# Fitting a minibinder to a nuclear transport factor 2 family protein

The surface covered by the binder was a mostly helical patch, bordered by loops and a short piece of strand, where aliphatic side chains lay among amides and acids. It belonged to a nuclear transport factor 2 family protein from Alphaproteobacteria.

Target sequence: MQSCKLPARHPQLDPHYRRPGIVNAIDALAIVRQYHEVLNAFDVNLVKPLIAPDATYHSPAIGVLAGREAILQSMSTYFAEYPDQHSFDDSMELVAPQVVRSAWRLAATSRSSGKAFRRAGVEHVTLNDQGQILRVEVSDT

Starting binder, 83 residues: ERVLSFEDLVKIYKEVLREGRDEKEDPFELLLEELRKKYGKKAEEEEKRLRERYKRYEGYRAIIKLAYKRALREYREEKKREQ

Co-folded model of the target and the binder:
Amino acid sequence: MQSCKLPARHPQLDPHYRRPGIVNAIDALAIVRQYHEVLNAFDVNLVKPLIAPDATYHSPAIGVLAGREAILQSMSTYFAEYPDQHSFDDSMELVAPQVVRSAWRLAATSRSSGKAFRRAGVEHVTLNDQGQILRVEVSDT
Amino acid sequence: ERVLSFEDLVKIYKEVLREGRDEKEDPFELLLEELRKKYGKKAEEEEKRLRERYKRYEGYRAIIKLAYKRALREYREEKKREQ
């Protein structure tokens, strides 16, 4: 019997259709993983080209930082206090076009007090079409 | 997982530098040469994918540049300590 014959004028209804110009899923995961590793292995000031000029960073501890320079300044201040901070991604997955969710754990030691510091949380990273970080949204768990 | 980590990239570039390659060579082409050495013809599909990534994404181009810059810094520090 007959099935539906409606013309496929809507590409989003085709499960094999992919929008041109969107960051590939495998590339998005690679970029975000490498971004996290750059932070662990690298001076925060050298991370600048990975961040879009109009990026925003959102976390409960900091609130909202608007713009690459504000984000870099905050990172510089943070890593000056926690120079041994190291994080691990327990999982990463693409949850929307150009949005990667990671579950992470970190450990650090306060340079000024010597106190150990550990956190775990979830982060959503949105990439722009150039593969740069456009938005980071942290939520503690 | 088939994605090279940032630390993997740094290690690859340090190996390349230890082999005496010119610091002015294109880091991305050096990466592709090393993958071909290690995996032979089986690297062809990955090479194609990486060239598209490198062509399309400024963020990825920046990652490659940073990995090479870090490897160069560490290589120079290693050479100082050997003396």

All structures and outcomes here are a model's predictions, and none has been verified by measurement. Each trial was made on the best design so far, the incumbent, and compared with it. The starting binder had no well-defined pose on the target.

## Trial 1: Y57I + L66F

Following Y57I + L66F, the complex was predicted to be less stable. The binder traded a loop tyrosine for a branched aliphatic residue and gained an aromatic ring in helix 4. Neither design settled into a reliable pose, so contacts could not explain the difference. The starting design remained the incumbent.

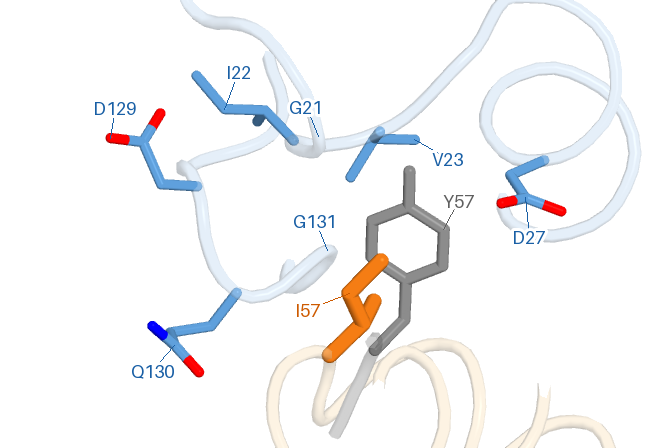
Y57I near target Val23, Asp27 and Gln130, with the old side chain gray, the new one orange and target residues blue. Here and below, any dashes link polar atoms that lie close in one sampled model; only those that persist from model to model count as bonds in the text.

## Trial 2: L66A + R70L

Predicted binding after L66A + R70L was greatly improved, and both edits were kept. A defined pose appeared, with binder Ala66 and Leu70, a turn apart on helix 4, both resting on target Leu46. Trimming one side chain may have let the helix approach, while replacing a charge with leucine offered a nonpolar partner. The trial did not separate these effects.

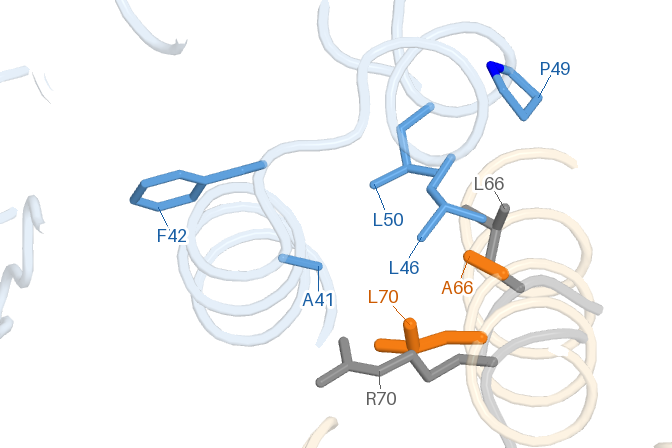
L66A + R70L with target Ala41, Phe42, Leu46, Pro49 and Leu50.

## Trial 3: E58K + A66L

The E58K + A66L variant was predicted to bind far less strongly than the incumbent and was dropped. Binder Glu58, on helix 4, had made a main-chain hydrogen bond with target Gln130 and leaned against Gln132. Those contacts vanished with the pose, as did Ala66's contact with target Leu46. Lysine offers the same main-chain groups, so the restored bulk at 66 seemed the likelier cause.

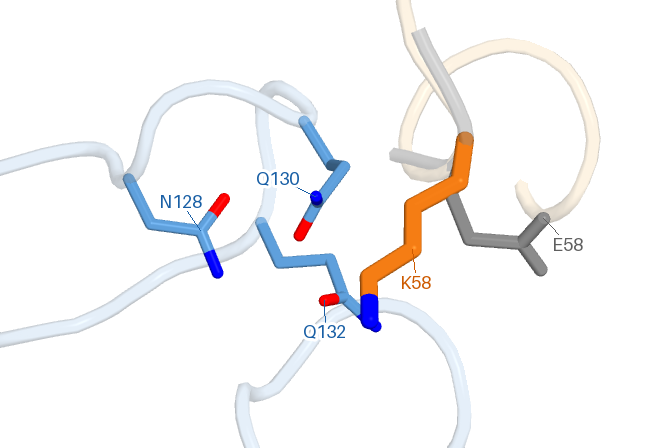
E58K beside target Asn128, Gln130 and Gln132, with the variant laid onto the earlier design's pose.

## Trial 4: F6V + E7R

With F6V + E7R, the modelled complex was more stable, and this became the incumbent. In binder helix 1, Phe6 had lain against target Glu37 and Val38. Val6 lay against Gln34 and Glu37, keeping the backbone hydrogen bond to Glu37. Arg7 only grazed that glutamate, where Glu7 had made no lasting contact.

Binder Ala66 also gained target Val38, and Leu70 gained Ala41. Removing the ring may have let helix 4 settle, and the charge reversal may have suited the acidic neighbor.

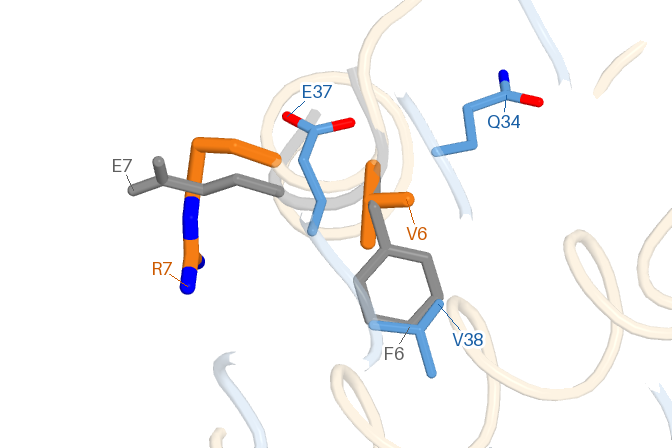
F6V + E7R with target Gln34, Glu37 and Val38.

## Trial 5: V6T + A66I

Computed binding after V6T + A66I fell sharply, and the pair was discarded. Binder Thr6, similar to valine in shape but polar, lost the backbone hydrogen bond and only brushed target Gln34 and Glu37. Ile66 reached target Leu50 as well as Val38 and Leu46. That extra contact did not rescue the design, perhaps because the larger side chain wedged the surfaces apart.

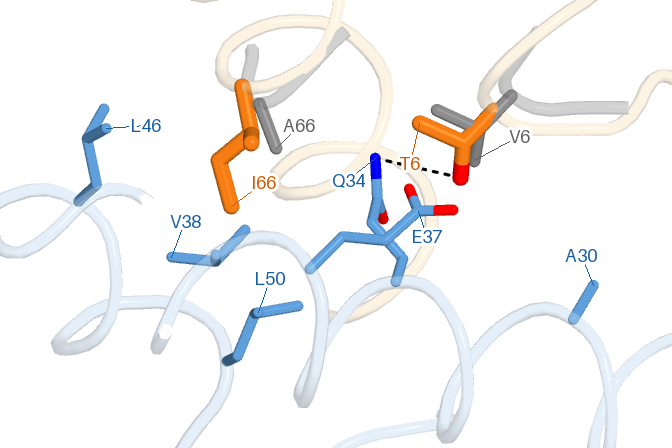
V6T + A66I near target Gln34, Glu37, Val38, Leu46 and Leu50, with the old binder laid onto the new pose.

## Trial 6: E1L + A66W

The E1L + A66W variant was expected to bind much more weakly than the incumbent, which stayed. No dependable pose survived. The binder's terminal Glu1 had merely skimmed target Ile26, whereas Ala66 had nestled against Val38 and Leu46. An indole probably could not fit where a methyl group had sat.

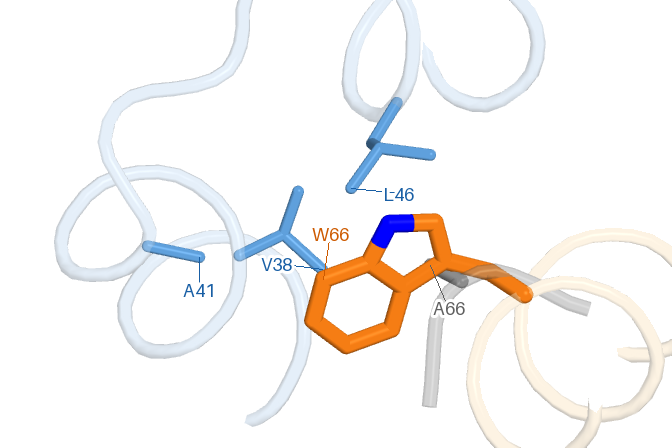
A66W with target Val38, Ala41 and Leu46.

## Trial 7: L9M

Following L9M, the complex was predicted to be more stable, and the edit was carried forward. Both leucine and methionine at this position in binder helix 1 made only glancing contact with target Gln34. The gain appeared elsewhere, as binder Tyr57 came against target Ile31. The flexible methionine may have subtly adjusted the binder's own packing, but its direct contacts explained nothing.

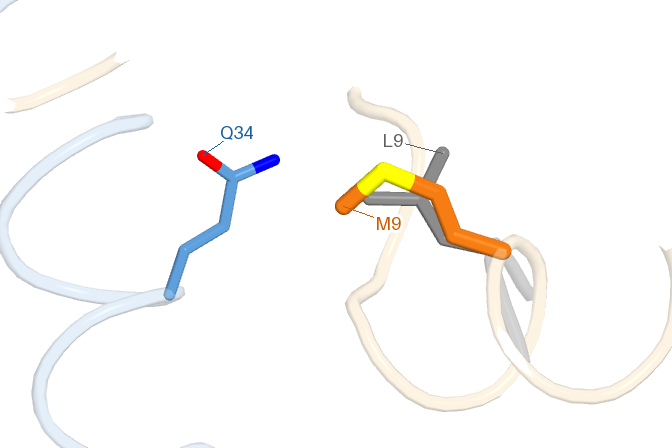
L9M beside target Gln34.

## Trial 8: R56Y + G59D

Predicted binding after R56Y + G59D was greatly reduced, so neither edit was kept. Arg56, in binder helix 3, had hydrogen-bonded to the backbone of target Asp129, and Gly59, in helix 4, had paired main chain to main chain with Gln130. The variant had no clear pose. Tyrosine removed a positive charge near an acid, and aspartate added bulk and negative charge at a close backbone approach. Either could have been responsible.

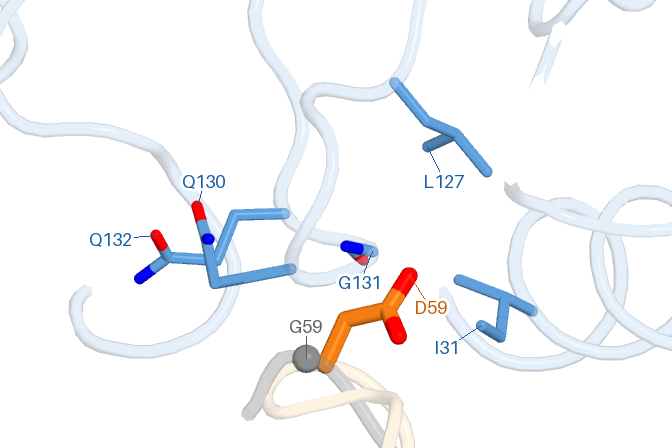
G59D near target Ile31, Gln130, Gly131 and Gln132, with the variant laid onto the earlier design's pose.

## Trial 9: R56K + I63S

The R56K + I63S variant was computed to bind less strongly than the incumbent and was set aside. Binder Lys56 hydrogen-bonded to the backbone of target Ile22 instead of Asp129. On helix 4, Ile63 had spanned target Ile31, Gln34 and Leu50, but Ser63 reached only Gln34, to which it hydrogen-bonded. That bond may have been poor compensation for the lost nonpolar packing.

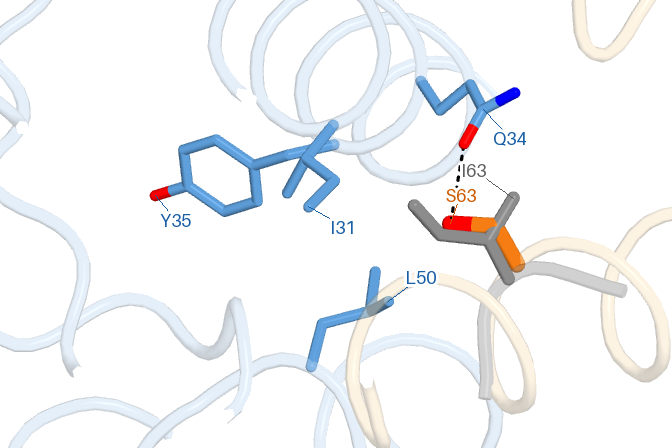
I63S with target Ile31, Gln34, Tyr35 and Leu50.

## Trial 10: R56P + L70Q

With R56P + L70Q, the modelled complex was far less stable, and the incumbent stood. The pose was lost, along with binder Arg56's bond to the target Asp129 backbone and Leu70's contacts with target Ala41 and Leu46. Proline could have distorted helix 3, while glutamine put a polar amide against a hydrophobic patch.

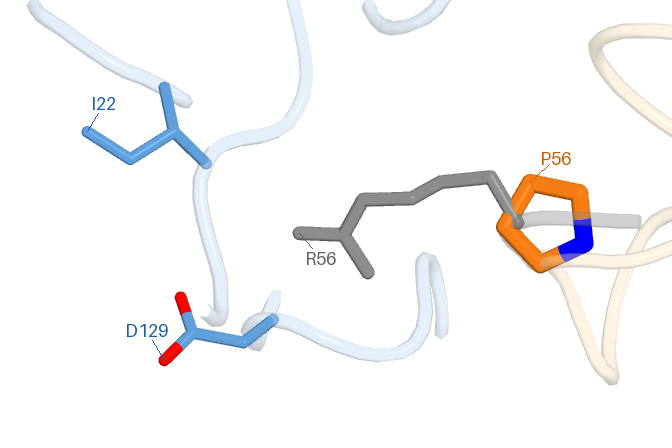
R56P with target Ile22 and Asp129.

## Trial 11: R73M

Predicted binding after R73M was essentially unchanged, and arginine was retained. Arg73, farther along binder helix 4, had formed a salt bridge with target Asp43, which methionine only grazed. The ion pair evidently contributed little, as is common where water competes for both charges.

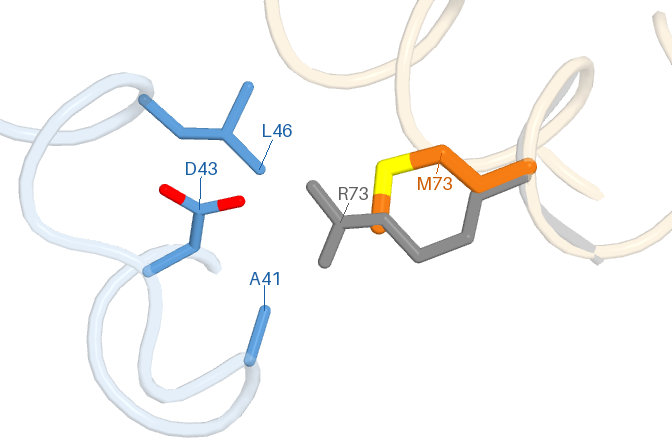
R73M with target Ala41, Asp43 and Leu46.

## Trial 12: R7K + R73D

The R7K + R73D variant was expected to bind about as strongly as the incumbent and did not replace it. Binder Lys7 kept arginine's charge and its marginal contact with target Glu37. Asp73 turned the salt bridge with target Asp43 into a close pairing of like charges. That even this was tolerated suggested little dependence on the charge at 73.

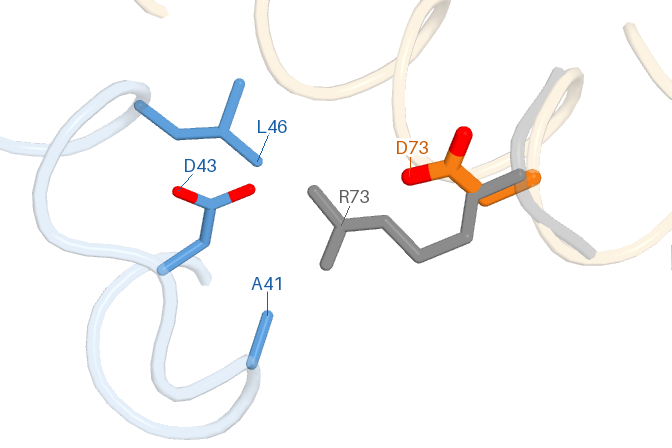
R73D with target Ala41, Asp43 and Leu46.

## Trial 13: Y60Q

Following Y60Q, the predicted stability of the complex was about the same, and the edit was not adopted. Tyr60, in binder helix 4, had rested on target Ile31, whereas Gln60 hydrogen-bonded to target Gln34. With both a nonpolar and a polar partner in reach, this position appeared able to trade one for the other.

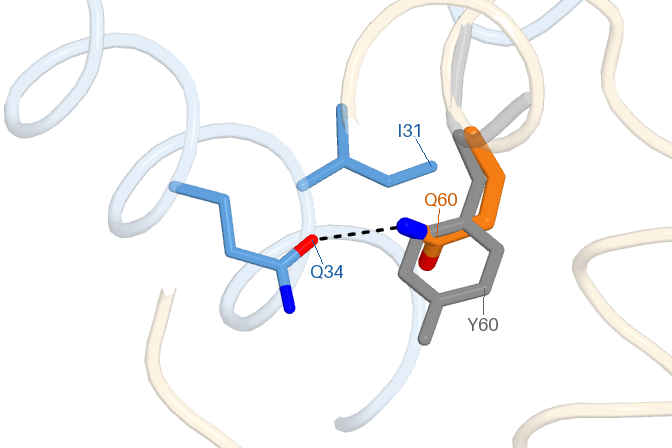
Y60Q with target Ile31 and Gln34.

## Trial 14: E1K + E58K

Computed binding after E1K + E58K hardly changed, so the incumbent remained. Binder Lys1 gave up a faint contact with target Ile26. Lys58 preserved both the main-chain hydrogen bond with target Gln130 and the packing against Gln132, neither of which requires a particular charge. This strengthened the case that A66L had caused the loss in trial 3.

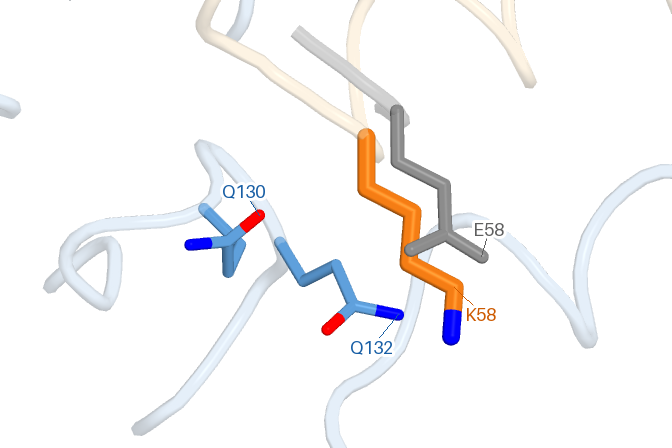
E58K with target Gln130 and Gln132.

## Trial 15: S5H + Y57M

The S5H + Y57M variant was predicted to bind about as well as the incumbent and was not kept. In the binder's opening loop, Ser5 had just touched target Glu37, while His5 hydrogen-bonded to it and lay against it and Arg33. Met57 retained Tyr57's packing on target Val23, Asp27 and Gln130, but lost Ile31, Gly131 and the hydrogen bond to Asp27. A gain may have offset a loss, or both may have been minor.

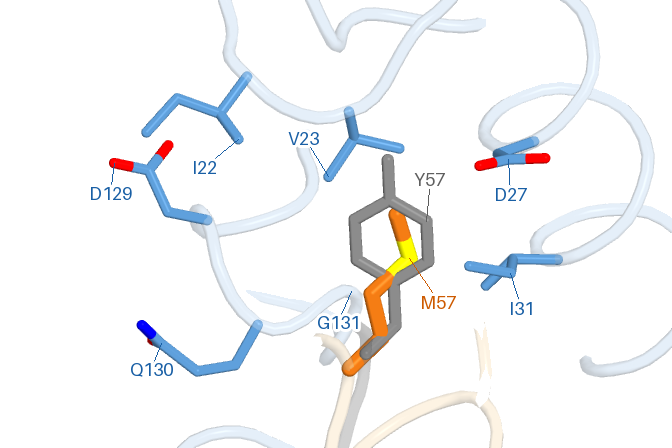
Y57M with target Val23, Asp27, Ile31, Gln130 and Gly131.

## Trial 16: I63M + R73Y

With I63M + R73Y, the modelled complex was much less stable, and the pair was dropped. Binder Met63 kept target Gln34 and Leu50 but exchanged Ile31 for Tyr35 and Val38. Tyr73 lost the salt bridge and found no steady partner. Binder Tyr57 also left target Ile31, and Ala62 left target Leu50. Since 73 had tolerated other changes, the longer side chain at 63 probably disturbed the fit.

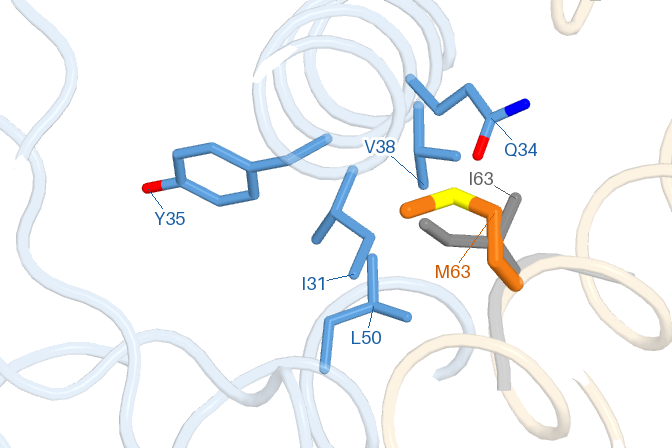
I63M with target Ile31, Gln34, Tyr35, Val38 and Leu50.

## Trial 17: M9L + L50P

Predicted binding after M9L + L50P improved, making this the incumbent. Binder Leu9 lost methionine's slight contact with target Gln34, and binder position 50, in helix 3, had no steady target contact before or after. Elsewhere, binder Arg7 gained a backbone hydrogen bond to target Glu37, while Ile63 lost target Ile31.

Because M9L undid trial 7, this design differed from the trial 4 design only by L50P, which therefore appeared beneficial. Proline may have reshaped helix 3, though the contacts did not establish a mechanism.

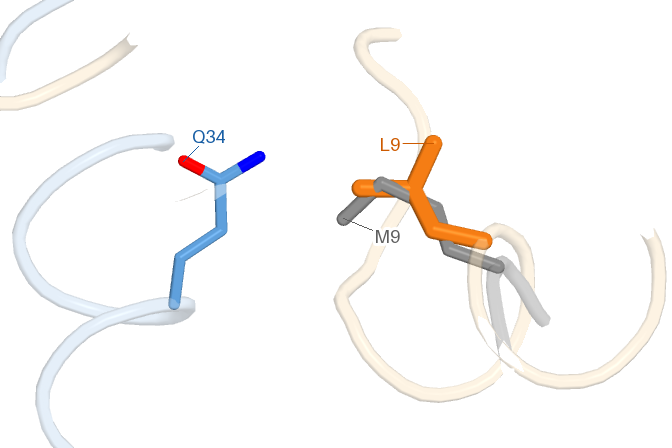
M9L beside target Gln34.

## Trial 18: I63Y

The I63Y variant was computed to bind far less strongly than the incumbent and was discarded. Binder Tyr63 kept target Gln34, exchanged Leu50 for Val38 and hydrogen-bonded to Glu37. Meanwhile, binder Leu4 and Arg7 lost their backbone hydrogen bonds to target Gln34 and Glu37, respectively, and Val6 came away from Gln34. The ring seemed to have gained its contacts by displacing the binder's N-terminal segment.

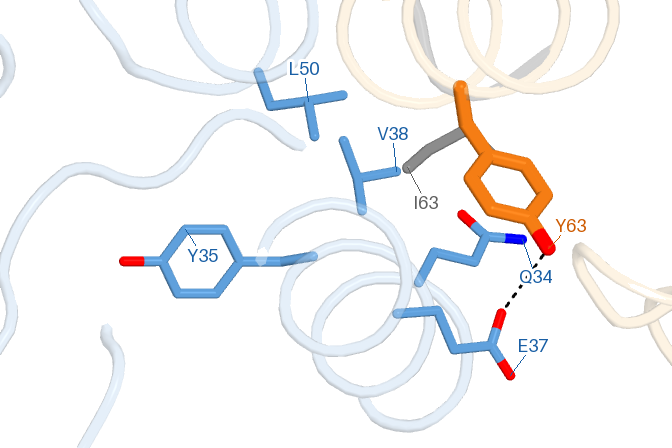
I63Y with target Gln34, Tyr35, Glu37, Val38 and Leu50.

## The best design and what the target wants

The best design came from trial 17 and carried F6V + E7R + L50P + L66A + R70L. It had a well-defined modelled interface and was predicted to bind far more strongly than the starting design.

Final binder: ERVLSVRDLVKIYKEVLREGRDEKEDPFELLLEELRKKYGKKAEEEEKRPRERYKRYEGYRAIIKAAYKLALREYREEKKREQ

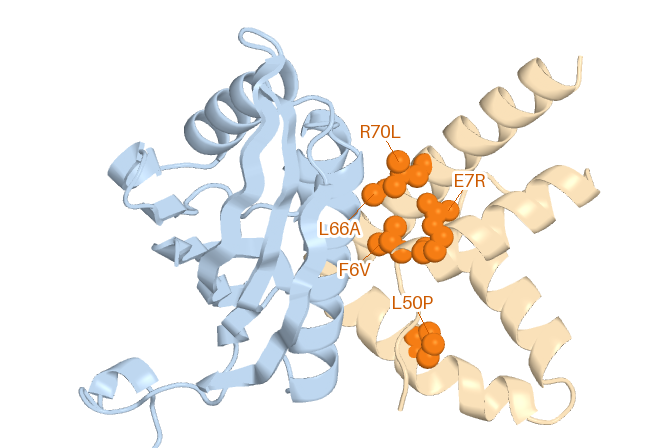
The whole final complex, with the target pale blue, the binder pale orange and side chains that differ from the start as orange spheres.

The predictions favored a close, nonpolar fit along binder helix 4: Ala62 against target Pro49 and Leu50, Ile63 against Gln34 and Leu50, Ala66 against Val38 and Leu46, and Leu70 against Ala41 and Leu46. Position 66 appeared to need a small side chain, since every trial that enlarged it lost ground, although always alongside another edit. Position 63 preferred compact, branched isoleucine to anything tried, with the clearest evidence against tyrosine.

On either side, the favored designs relied on backbone hydrogen bonds. Binder Leu4, Val6 and Arg7 engaged target Gln34 and Glu37, with a small hydrophobe favored at 6 and either basic residue acceptable at 7. Binder Glu58 and Gly59 paired with target Gln130, while Tyr57 covered Val23 and Ile31 and joined Arg53 in bonding to Asp27. Away from the interface, proline was favored at binder position 50.

Charge at binder positions 1, 58 and 73 seemed to matter little. The predictions argued against bulk at 63 and 66 and, less certainly because the edits were paired, against polar residues at 6, 63 and 70 or replacing Arg56 and Gly59. Above all, they disfavored new contacts that came at the expense of the surrounding fit.